Q: The target is a leucine-rich repeat-containing N-terminal plant-type domain-containing protein from Pentapetalae: MNIRTEISVLVCCLVFSCLSTSGSPSNGVGSEVIALMGIKSFLVDPNGVLENWDEASPDPCSWSMVTCSADGQVIGLGAPSQGLSGVIAPSIGNLTNIQTVLLQDNNISGNIPSEIGKLSKLQNLDLSNNNFCGQIPTTFSHLKNLEFLRLTGNNLSGEIPASLANLTDLHLM

The starting antibody Fv, numbered sequentially along each chain, is: VH: QITLKESGPTLVKPTQTLTLTCTVSGFDLTDYAVNWIRQPPGKALEWLGVILYNGMKIYNAAFMSRLTITKDNSKNQVVLTMNNMDPVDTATYYCARDISPFYPSYFDYWGQGTLVTVSS VL: DIQMTQSPSSLSASVGDRVTITCKASQDIEDLLAWYQQKPGKAPKLLIYDASNRHTGVPDRFSGSGYGTDFTFTISSLQPEDIATYFCQQYYRSQLTFGQGTKLEIK

Backbone model:
Amino acid sequence: MNIRTEISVLVCCLVFSCLSTSGSPSNGVGSEVIALMGIKSFLVDPNGVLENWDEASPDPCSWSMVTCSADGQVIGLGAPSQGLSGVIAPSIGNLTNIQTVLLQDNNISGNIPSEIGKLSKLQNLDLSNNNFCGQIPTTFSHLKNLEFLRLTGNNLSGEIPASLANLTDLHLM
Amino acid sequence: QITLKESGPTLVKPTQTLTLTCTVSGFDLTDYAVNWIRQPPGKALEWLGVILYNGMKIYNAAFMSRLTITKDNSKNQVVLTMNNMDPVDTATYYCARDISPFYPSYFDYWGQGTLVTVSS
Amino acid sequence: DIQMTQSPSSLSASVGDRVTITCKASQDIEDLLAWYQQKPGKAPKLLIYDASNRHTGVPDRFSGSGYGTDFTFTISSLQPEDIATYFCQQYYRSQLTFGQGTKLEIK
């Protein structure tokens, strides 16, 4: 029974302070802020590299490790080799404009969230050299723009989903 | 033909900020990553950081507190800024094109380099 | 960080000799290793990538091999224009690191 995971998900779903502050910016910035604050809450950050991720200052384009497009959309999350542990929150699947996720060379654990499969613009995913377990999610077949995928150096099990082998130009390692 | 060229000051005083510009030709900065590498006289190459095709930056952990890499895709320019220079930072500074736009890897084209001397 | 240790640090050889340089990684890097040539006063030039693949335009006297932690770079028949320092570089981890170099001179 995985009570901690269920409680963490429910707490993230029920306690969204950005949503309860209805006077905030209206242009979709709130959904990216909520997703990133969810990611922060599931990670353990001993070096404080996510310290400036703050819903009271909800400009994710100014947050460390976050990259934005010219029009202010979150397109990248890059925190390789930062000593991060914990797990990746399912809310990562709500960063709908993300192109690049680089989280290699950390101590992150748990299953790879199937919600990553929602990221239709994702081109580059590196989760190598962590403590991920379980299987590669079958939802990764939905990642039609994926060009680079690295998962080596983890505790993953099972076979590579056949649907990933059908993706043209994919570099799976 | 693909070229990279570093430009900027050749002499900097201790504590000052270094700014170097890499001007590229023959490729688009939206399709490739560009790295900065330095070589102190008679010593090994040191990787400083990279700016990826989409503007994501990755820095060498030893330098990240005083290092900034930016680019202007329309001007074909990548800019290195390094704060609080010290005589140990005396080196030849190179910019180099990464074979991969997505992550730091290996470098198929290099600039000629520029020697930056840090002294009083 | 992954430390890259080259040996020897310098060597002298005659034209026509076979030259061998080694590079040792502090941990398993698979085949994600490149070799560069740097002539005096010039920028490095890529010779070998993925441990064993010659870059376009590189003469076939240059070769590389290895997997894991131990890598070898070979010049099968040394030419006068091969005077240079040779460096290995790993790209298995995003914190890229170089070997300290091997200075090659002609006797």

A: Every structure and outcome here comes from prediction, with no measured affinities behind it.

Q: What comes of light R to Y at position 93 with light S to L at position 94?

A: Light R93 forms a salt bridge with target D105 and rests against N129, while light S94 grazes target P80, S81, Q104 and D105. Predicted affinity decreases, so the starting design remains the incumbent. Light L94 settles against target P80, but light Y93 makes little contact and light Y92 loses its hold on target N129. The nonpolar gain probably cannot repay the polar losses.

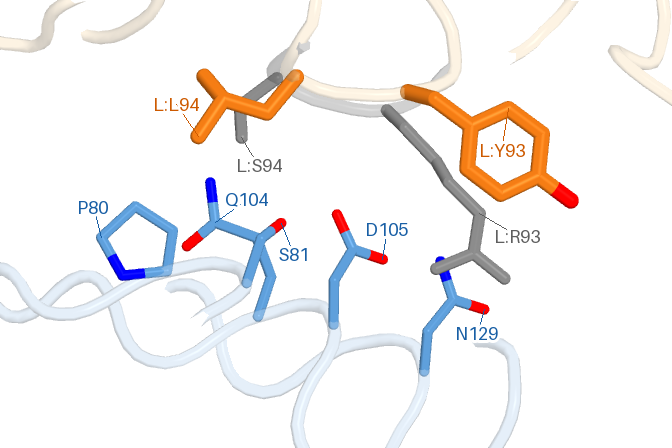
Light R to Y at position 93 and S to L at position 94, with old side chains gray, new ones orange, and target residues including P80, D105 and N129 blue. Each close-up shows one of several predicted models, with close polar atoms joined by dashes; the text follows the consensus of the predictions, so the two can differ.

Q: And heavy G to S at position 55 with heavy M to Q at position 56?

A: Heavy G55 brushes target T67, and heavy M56 lies across target T67, G76, L77, G78, T100 and L102. Computed binding goes down sharply. No reliable pose emerges, so new contacts are unknown, though polar glutamine may suit that strand surface poorly.

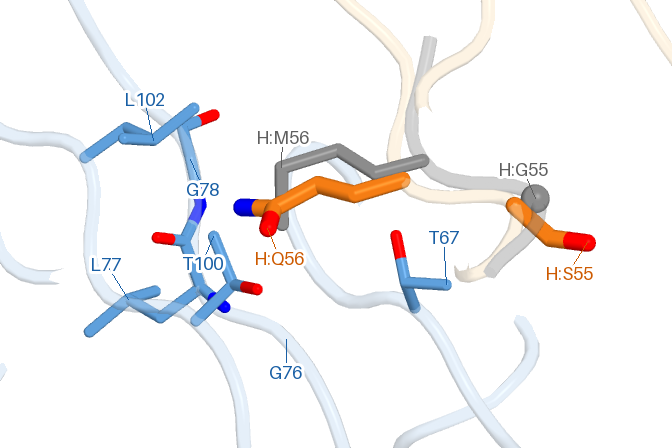
Heavy G to S at position 55 and M to Q at position 56, near target T67, L77 and L102.

Q: What about heavy I to L at position 58 and heavy F to Y at position 102?

A: Heavy I58 touches target P80. Heavy F102 contacts target N124 and E147, with a backbone hydrogen bond to N124. The pair is predicted to be advantageous and is carried forward. Heavy L58 adds target G78 and L102, heavy Y102 adds target F148, and heavy Y53 now leans on target Q123. Broader packing likely helps, but neither mutation can be credited alone.

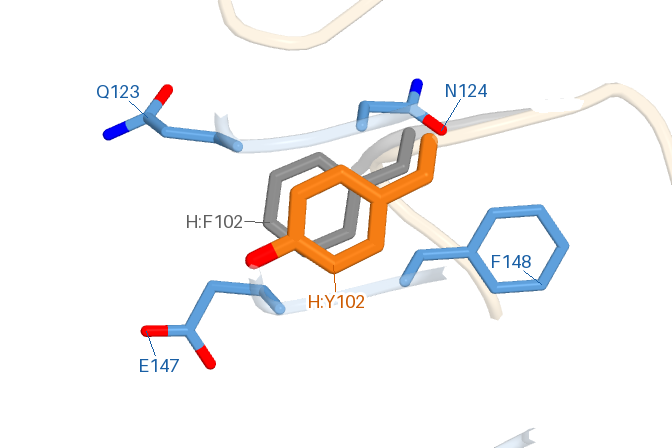
Heavy F to Y at position 102, beside target N124, E147 and F148.

Q: How does heavy Y to D at position 53 fare with light R to S at position 93?

A: Heavy Y53 packs against and hydrogen-bonds to target Q123, and light R93 pairs with target D105. Predicted affinity decreases steeply against the new incumbent. Light S93 hydrogen-bonds to target D105, but heavy D53 finds no stable partner. The bonds from heavy N54 to target Q99 and heavy Y102 to target N124 also disappear, suggesting that the disturbance spreads.

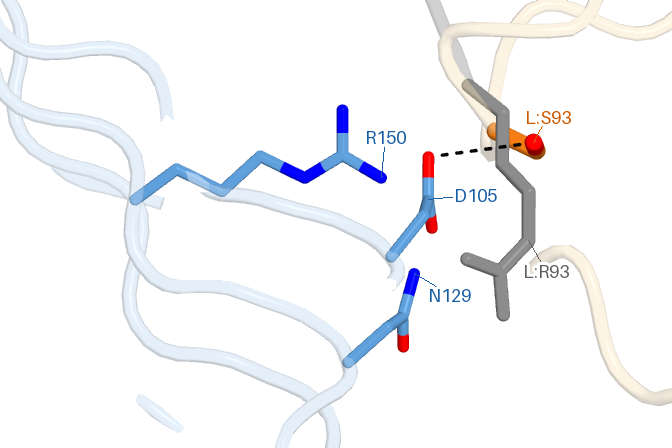
Light R to S at position 93, with target D105, N129 and R150.

Q: Suppose we take heavy G to L at position 55 and light R to N at position 93?

A: Heavy G55 only skims target T67, whereas light R93 holds target D105 and N129. This is predicted to be very damaging. Both new side chains make only glancing contacts, although heavy Y103 gains a hydrogen bond to target D126. The cost may lie in the lost salt bridge or in losing glycine's backbone freedom.

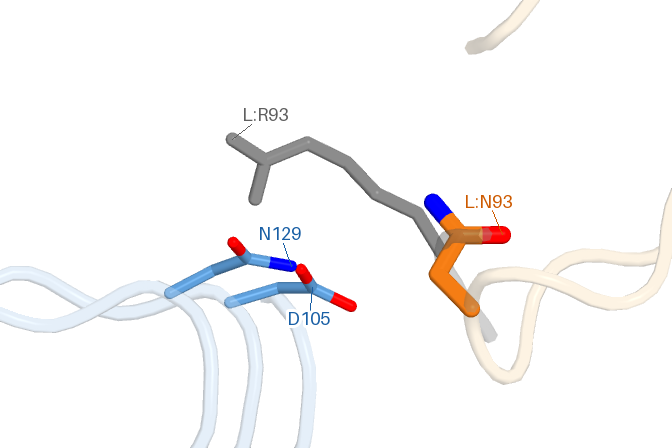
Light R to N at position 93, near target D105 and N129.

Q: What follows from heavy L to W at position 52 and heavy Y to N at position 102?

A: Heavy L52 hardly reaches target L102, while heavy Y102 covers target N124, E147 and F148. Computed binding goes down a long way. Heavy W52 meets target T100 and L102, and heavy N102 hydrogen-bonds to target Q123 and E147. Yet the ring's packing against target E147 and F148 is gone, and heavy Y53, N54 and M56 all lose contacts, perhaps displaced by tryptophan.

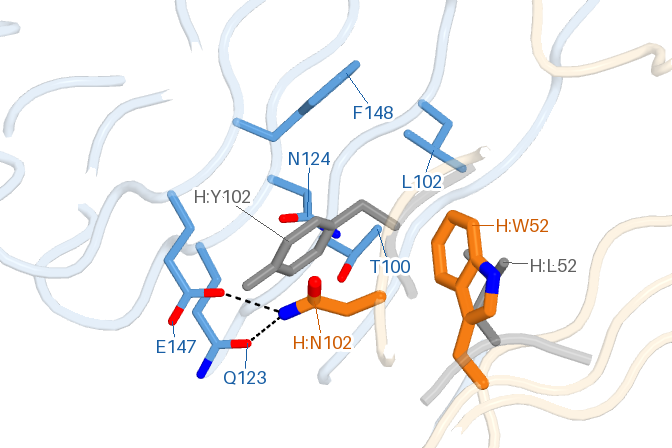
Heavy L to W at position 52 and Y to N at position 102, with target T100, L102, N124 and E147.

Q: And heavy Y to H at position 53 with heavy L to W at position 58?

A: Heavy Y53 bonds to target Q123, and heavy L58 sits on target G78, P80 and L102. Predicted affinity decreases greatly. Heavy H53 scarcely reaches target Q123, heavy W58 misses target G78, and heavy N54 and M56 lose contacts too. A shorter side chain at one site and a bulkier one at the other may unseat the loop.

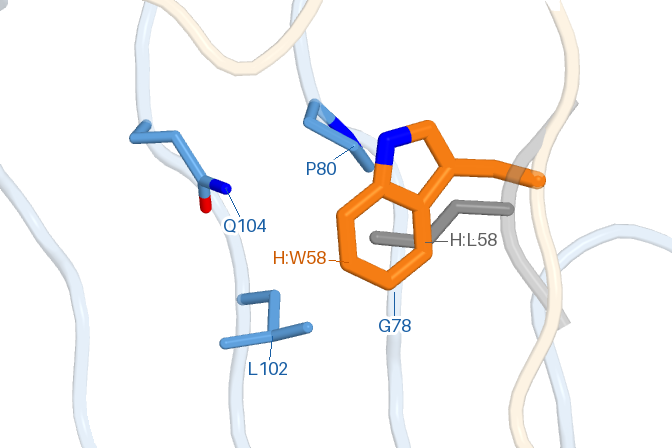
Heavy L to W at position 58, beside target G78, P80 and L102.

Q: What does heavy Y to R at position 103 do alone?

A: Heavy Y103 rests on target F148. Computed binding goes up, making this the incumbent. Heavy R103 keeps that contact and forms a salt bridge with target D126. The charge pairing plausibly outweighs both the nearby positive charge of target R150 and the contact heavy L58 loses with target L102.

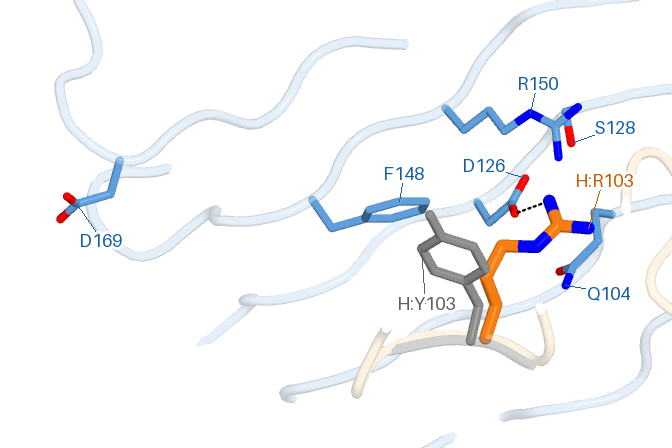
Heavy Y to R at position 103, among target D126, F148 and R150.

Q: How about light E to Y at position 30 and light N to S at position 53?

A: Neither original residue touches the target consistently. The round is predicted to be strongly damaging. The replacements make no steady contact either, and the only loss is a hydrogen bond that heavy Y53 makes to target T100 in the incumbent. The contacts do not explain so large an effect.

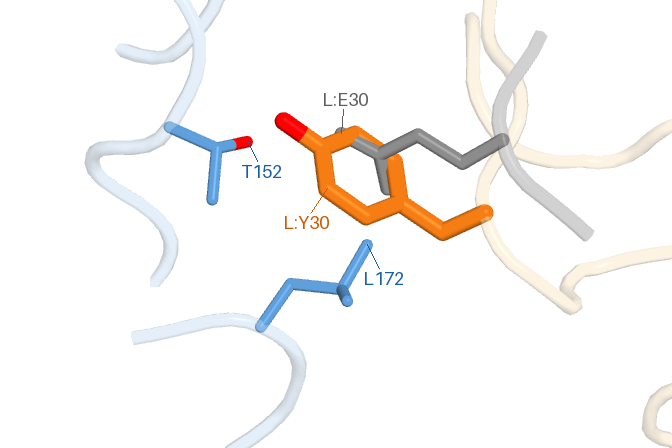
Light E to Y at position 30, with target T152 and L172.

Q: What happens with heavy Y to F at position 53 and heavy L to W at position 58?

A: Heavy Y53 hydrogen-bonds to target T100 and Q123, and heavy L58 contacts target G78 and P80. There is a large decrease in predicted affinity. Heavy F53 makes neither bond, while heavy W58 trades target G78 for L102. The missing hydroxyl is a likely cause, though tryptophan's bulk may contribute.

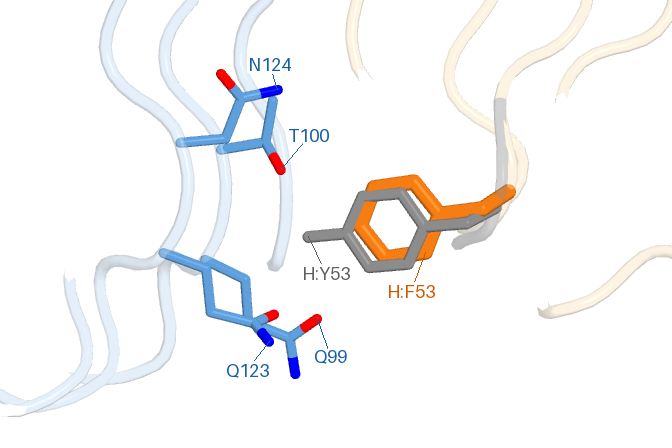
Heavy Y to F at position 53, near target T100 and Q123.

Q: And heavy Y to V at position 53 with heavy Y to F at position 102?

A: Heavy Y53 bonds to target T100 and Q123; heavy Y102 bonds to target E147 and, through the backbone, N124. Computed binding goes down. Heavy V53 loses steady contact, and heavy F102 keeps its packing but neither hydrogen bond. This polar patch seems to reward tyrosine's combination of reach and hydrogen bonding.

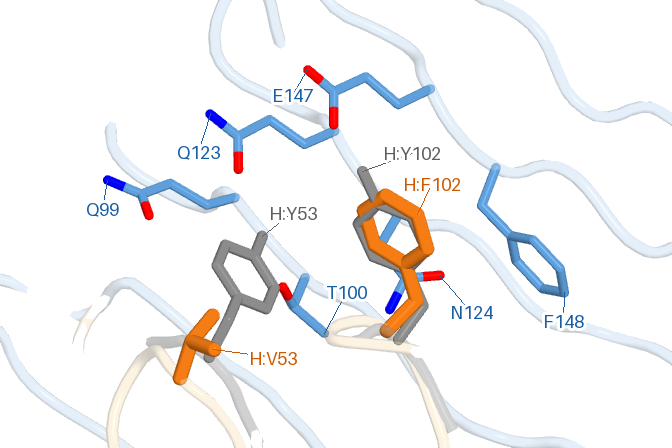
Heavy Y to V at position 53 and Y to F at position 102, with target T100, Q123, N124 and E147.

Q: What about heavy M to F at position 56 and light R to H at position 93?

A: Heavy M56 spans the strands around target L77 and T100, and light R93 forms its salt bridge with target D105. The mutations are predicted to be damaging. Heavy F56 touches the same residues as methionine, but light H93 meets target D105 without a salt bridge, and heavy Y53 loses its bond to target T100. Those polar losses may be responsible.

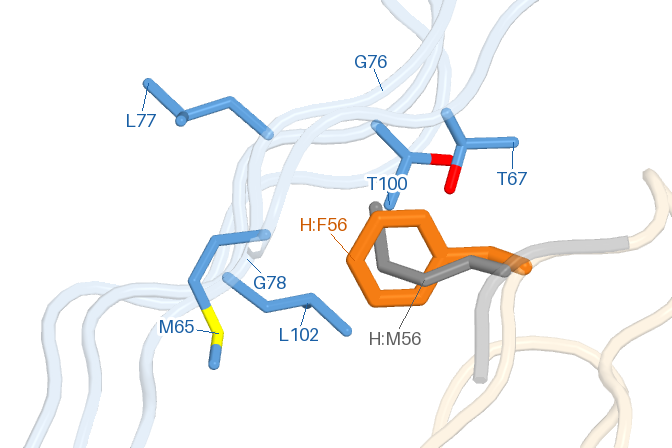
Heavy M to F at position 56, beside target T67, L77, T100 and L102.

Q: How do heavy N to R at position 54 and light S to N at position 94 turn out?

A: Heavy N54 lies against target I75 and hydrogen-bonds to Q99 and T100. In this incumbent, light S94 bonds to target Q104 and, through the backbone, D105. Predicted affinity decreases sharply, and the complex cannot be placed with confidence. Larger side chains may not fit these sites, but that is conjecture.

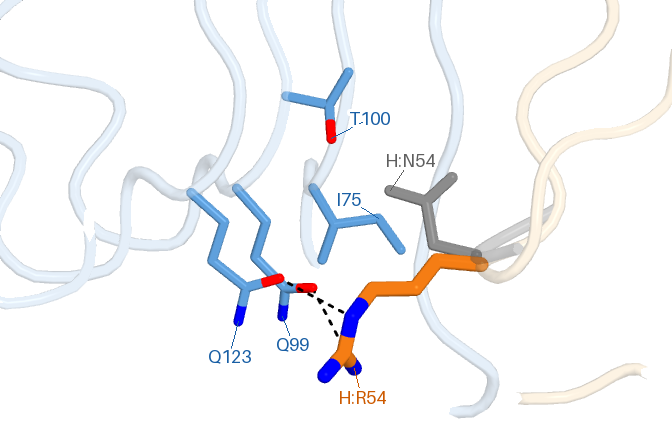
Heavy N to R at position 54, with target I75, Q99 and T100.

Q: And heavy G to L at position 55 with light S to K at position 94?

A: Heavy G55 grazes target T67, and light S94 bonds to target Q104 and D105. The combination is predicted to be severely damaging. Without a trustworthy pose there are no new contacts to read, although crowding at either small residue is plausible.

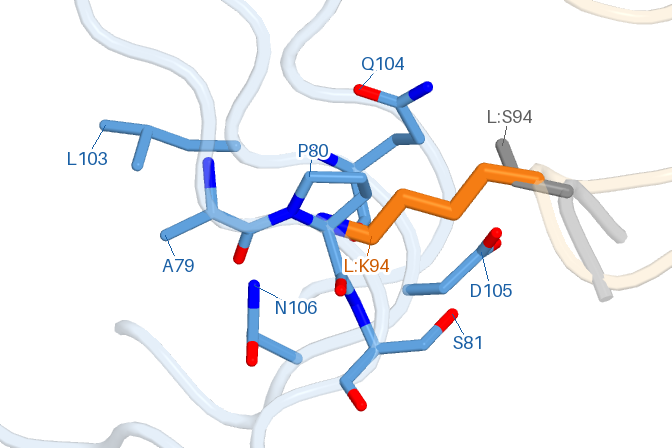
Light S to K at position 94, overlaid on the earlier design's pose, near target P80, Q104 and D105.

Q: What if heavy R to Y at position 103 accompanies light Y to W at position 92?

A: Heavy R103 pairs with target D126 and touches F148, while light Y92 bonds to target N129 and, through the backbone, R150. Computed binding goes down. Heavy Y103 offers target D126 a hydrogen bond in place of the salt bridge, and light W92 leans on target R150 but leaves N129. Undoing the arginine probably accounts for some of the decline.

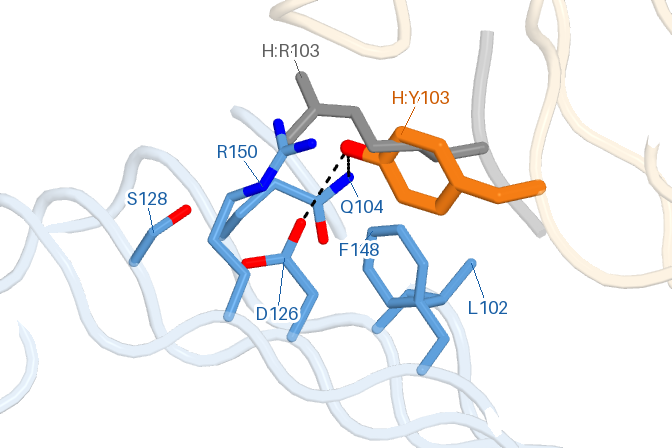
Heavy R to Y at position 103, among target D126, F148 and R150.

Q: What comes of heavy Y to N at position 53 and light R to N at position 93?

A: Heavy Y53 bonds to target T100 and Q123, and light R93 pairs with target D105. Predicted affinity decreases. Heavy N53 has no lasting contact, and light N93 touches target D105 with no salt bridge. Asparagine seems too short for the first site and lacks the charge for the second.

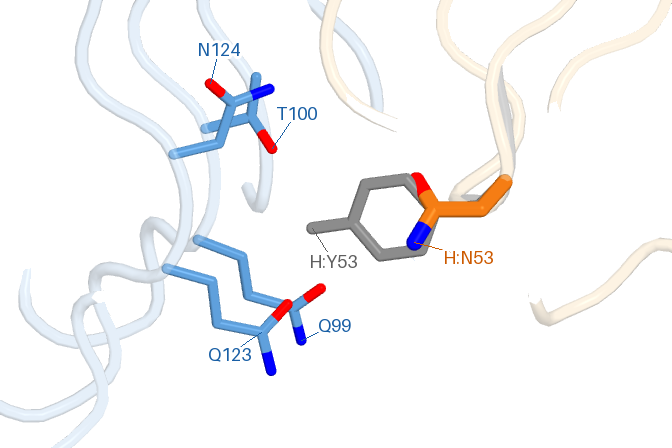
Heavy Y to N at position 53, near target Q99, T100 and Q123.

Q: And heavy K to P at position 57 with heavy P to K at position 101?

A: Neither original residue has a steady target contact. Predicted affinity increases, and both mutations join the incumbent. Heavy P57 just brushes target T67, heavy K101 just brushes target E147, and heavy N54 loses its bond to target Q99. These contacts do not explain the gain; altered loop shape or attraction to acidic target E147 might.

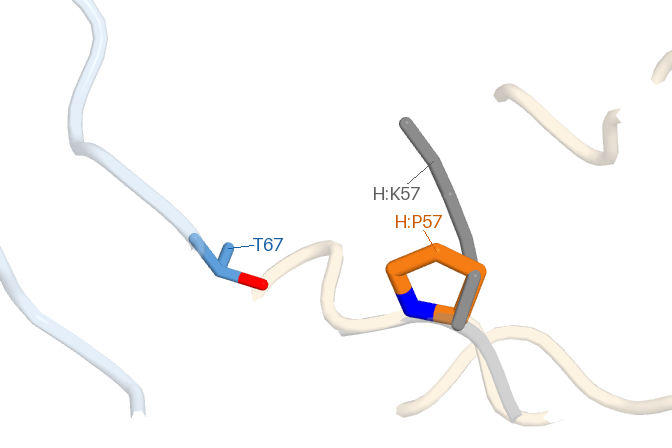
Heavy K to P at position 57, beside target T67.

Q: Which design is best overall?

A: This incumbent, whose computed binding is far above the start and whose modelled interface is confident. Its light chain is unchanged, and its heavy chain carries K to P at position 57, I to L at position 58, P to K at position 101, F to Y at position 102 and Y to R at position 103.

Its sequence is: VH: QITLKESGPTLVKPTQTLTLTCTVSGFDLTDYAVNWIRQPPGKALEWLGVILYNGMPLYNAAFMSRLTITKDNSKNQVVLTMNNMDPVDTATYYCARDISKYRPSYFDYWGQGTLVTVSS VL: DIQMTQSPSSLSASVGDRVTITCKASQDIEDLLAWYQQKPGKAPKLLIYDASNRHTGVPDRFSGSGYGTDFTFTISSLQPEDIATYFCQQYYRSQLTFGQGTKLEIK

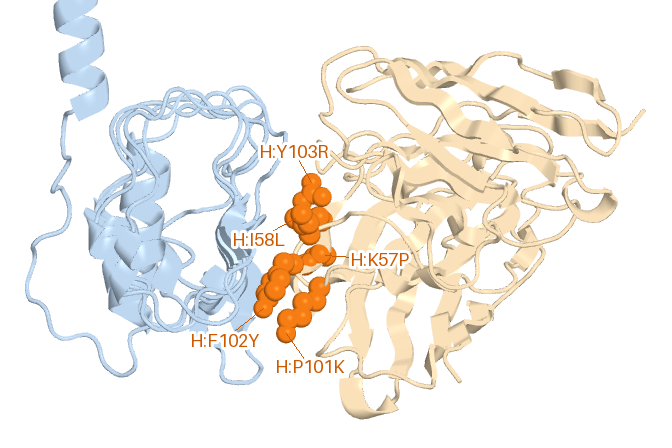
The final complex, with the target pale blue, the binder pale orange and side chains that differ from the start as orange spheres.

Q: So what does this target want from a binder?

A: The predictions favor nonpolar packing flanked by hydrogen bonds. Heavy M56 and L58 cover the surface around target G78. Tyrosines suit heavy positions 53 and 102, the first bonding to target T100 and Q123, the second to target N124 and E147. Small polar residues suit heavy position 54 and light position 94, while light Y92 holds target N129.

They also favor arginine at heavy position 103 and light position 93, near acidic target D126 and D105, although neither salt bridge persists in the final model. Only heavy R103 is supported by a single mutation, so the other preferences, including heavy P57 with K101, are inferred from pairs. With that caution, the predictions argue against replacing heavy Y53, heavy G55 or light R93, putting tryptophan at heavy position 58, or enlarging light S94.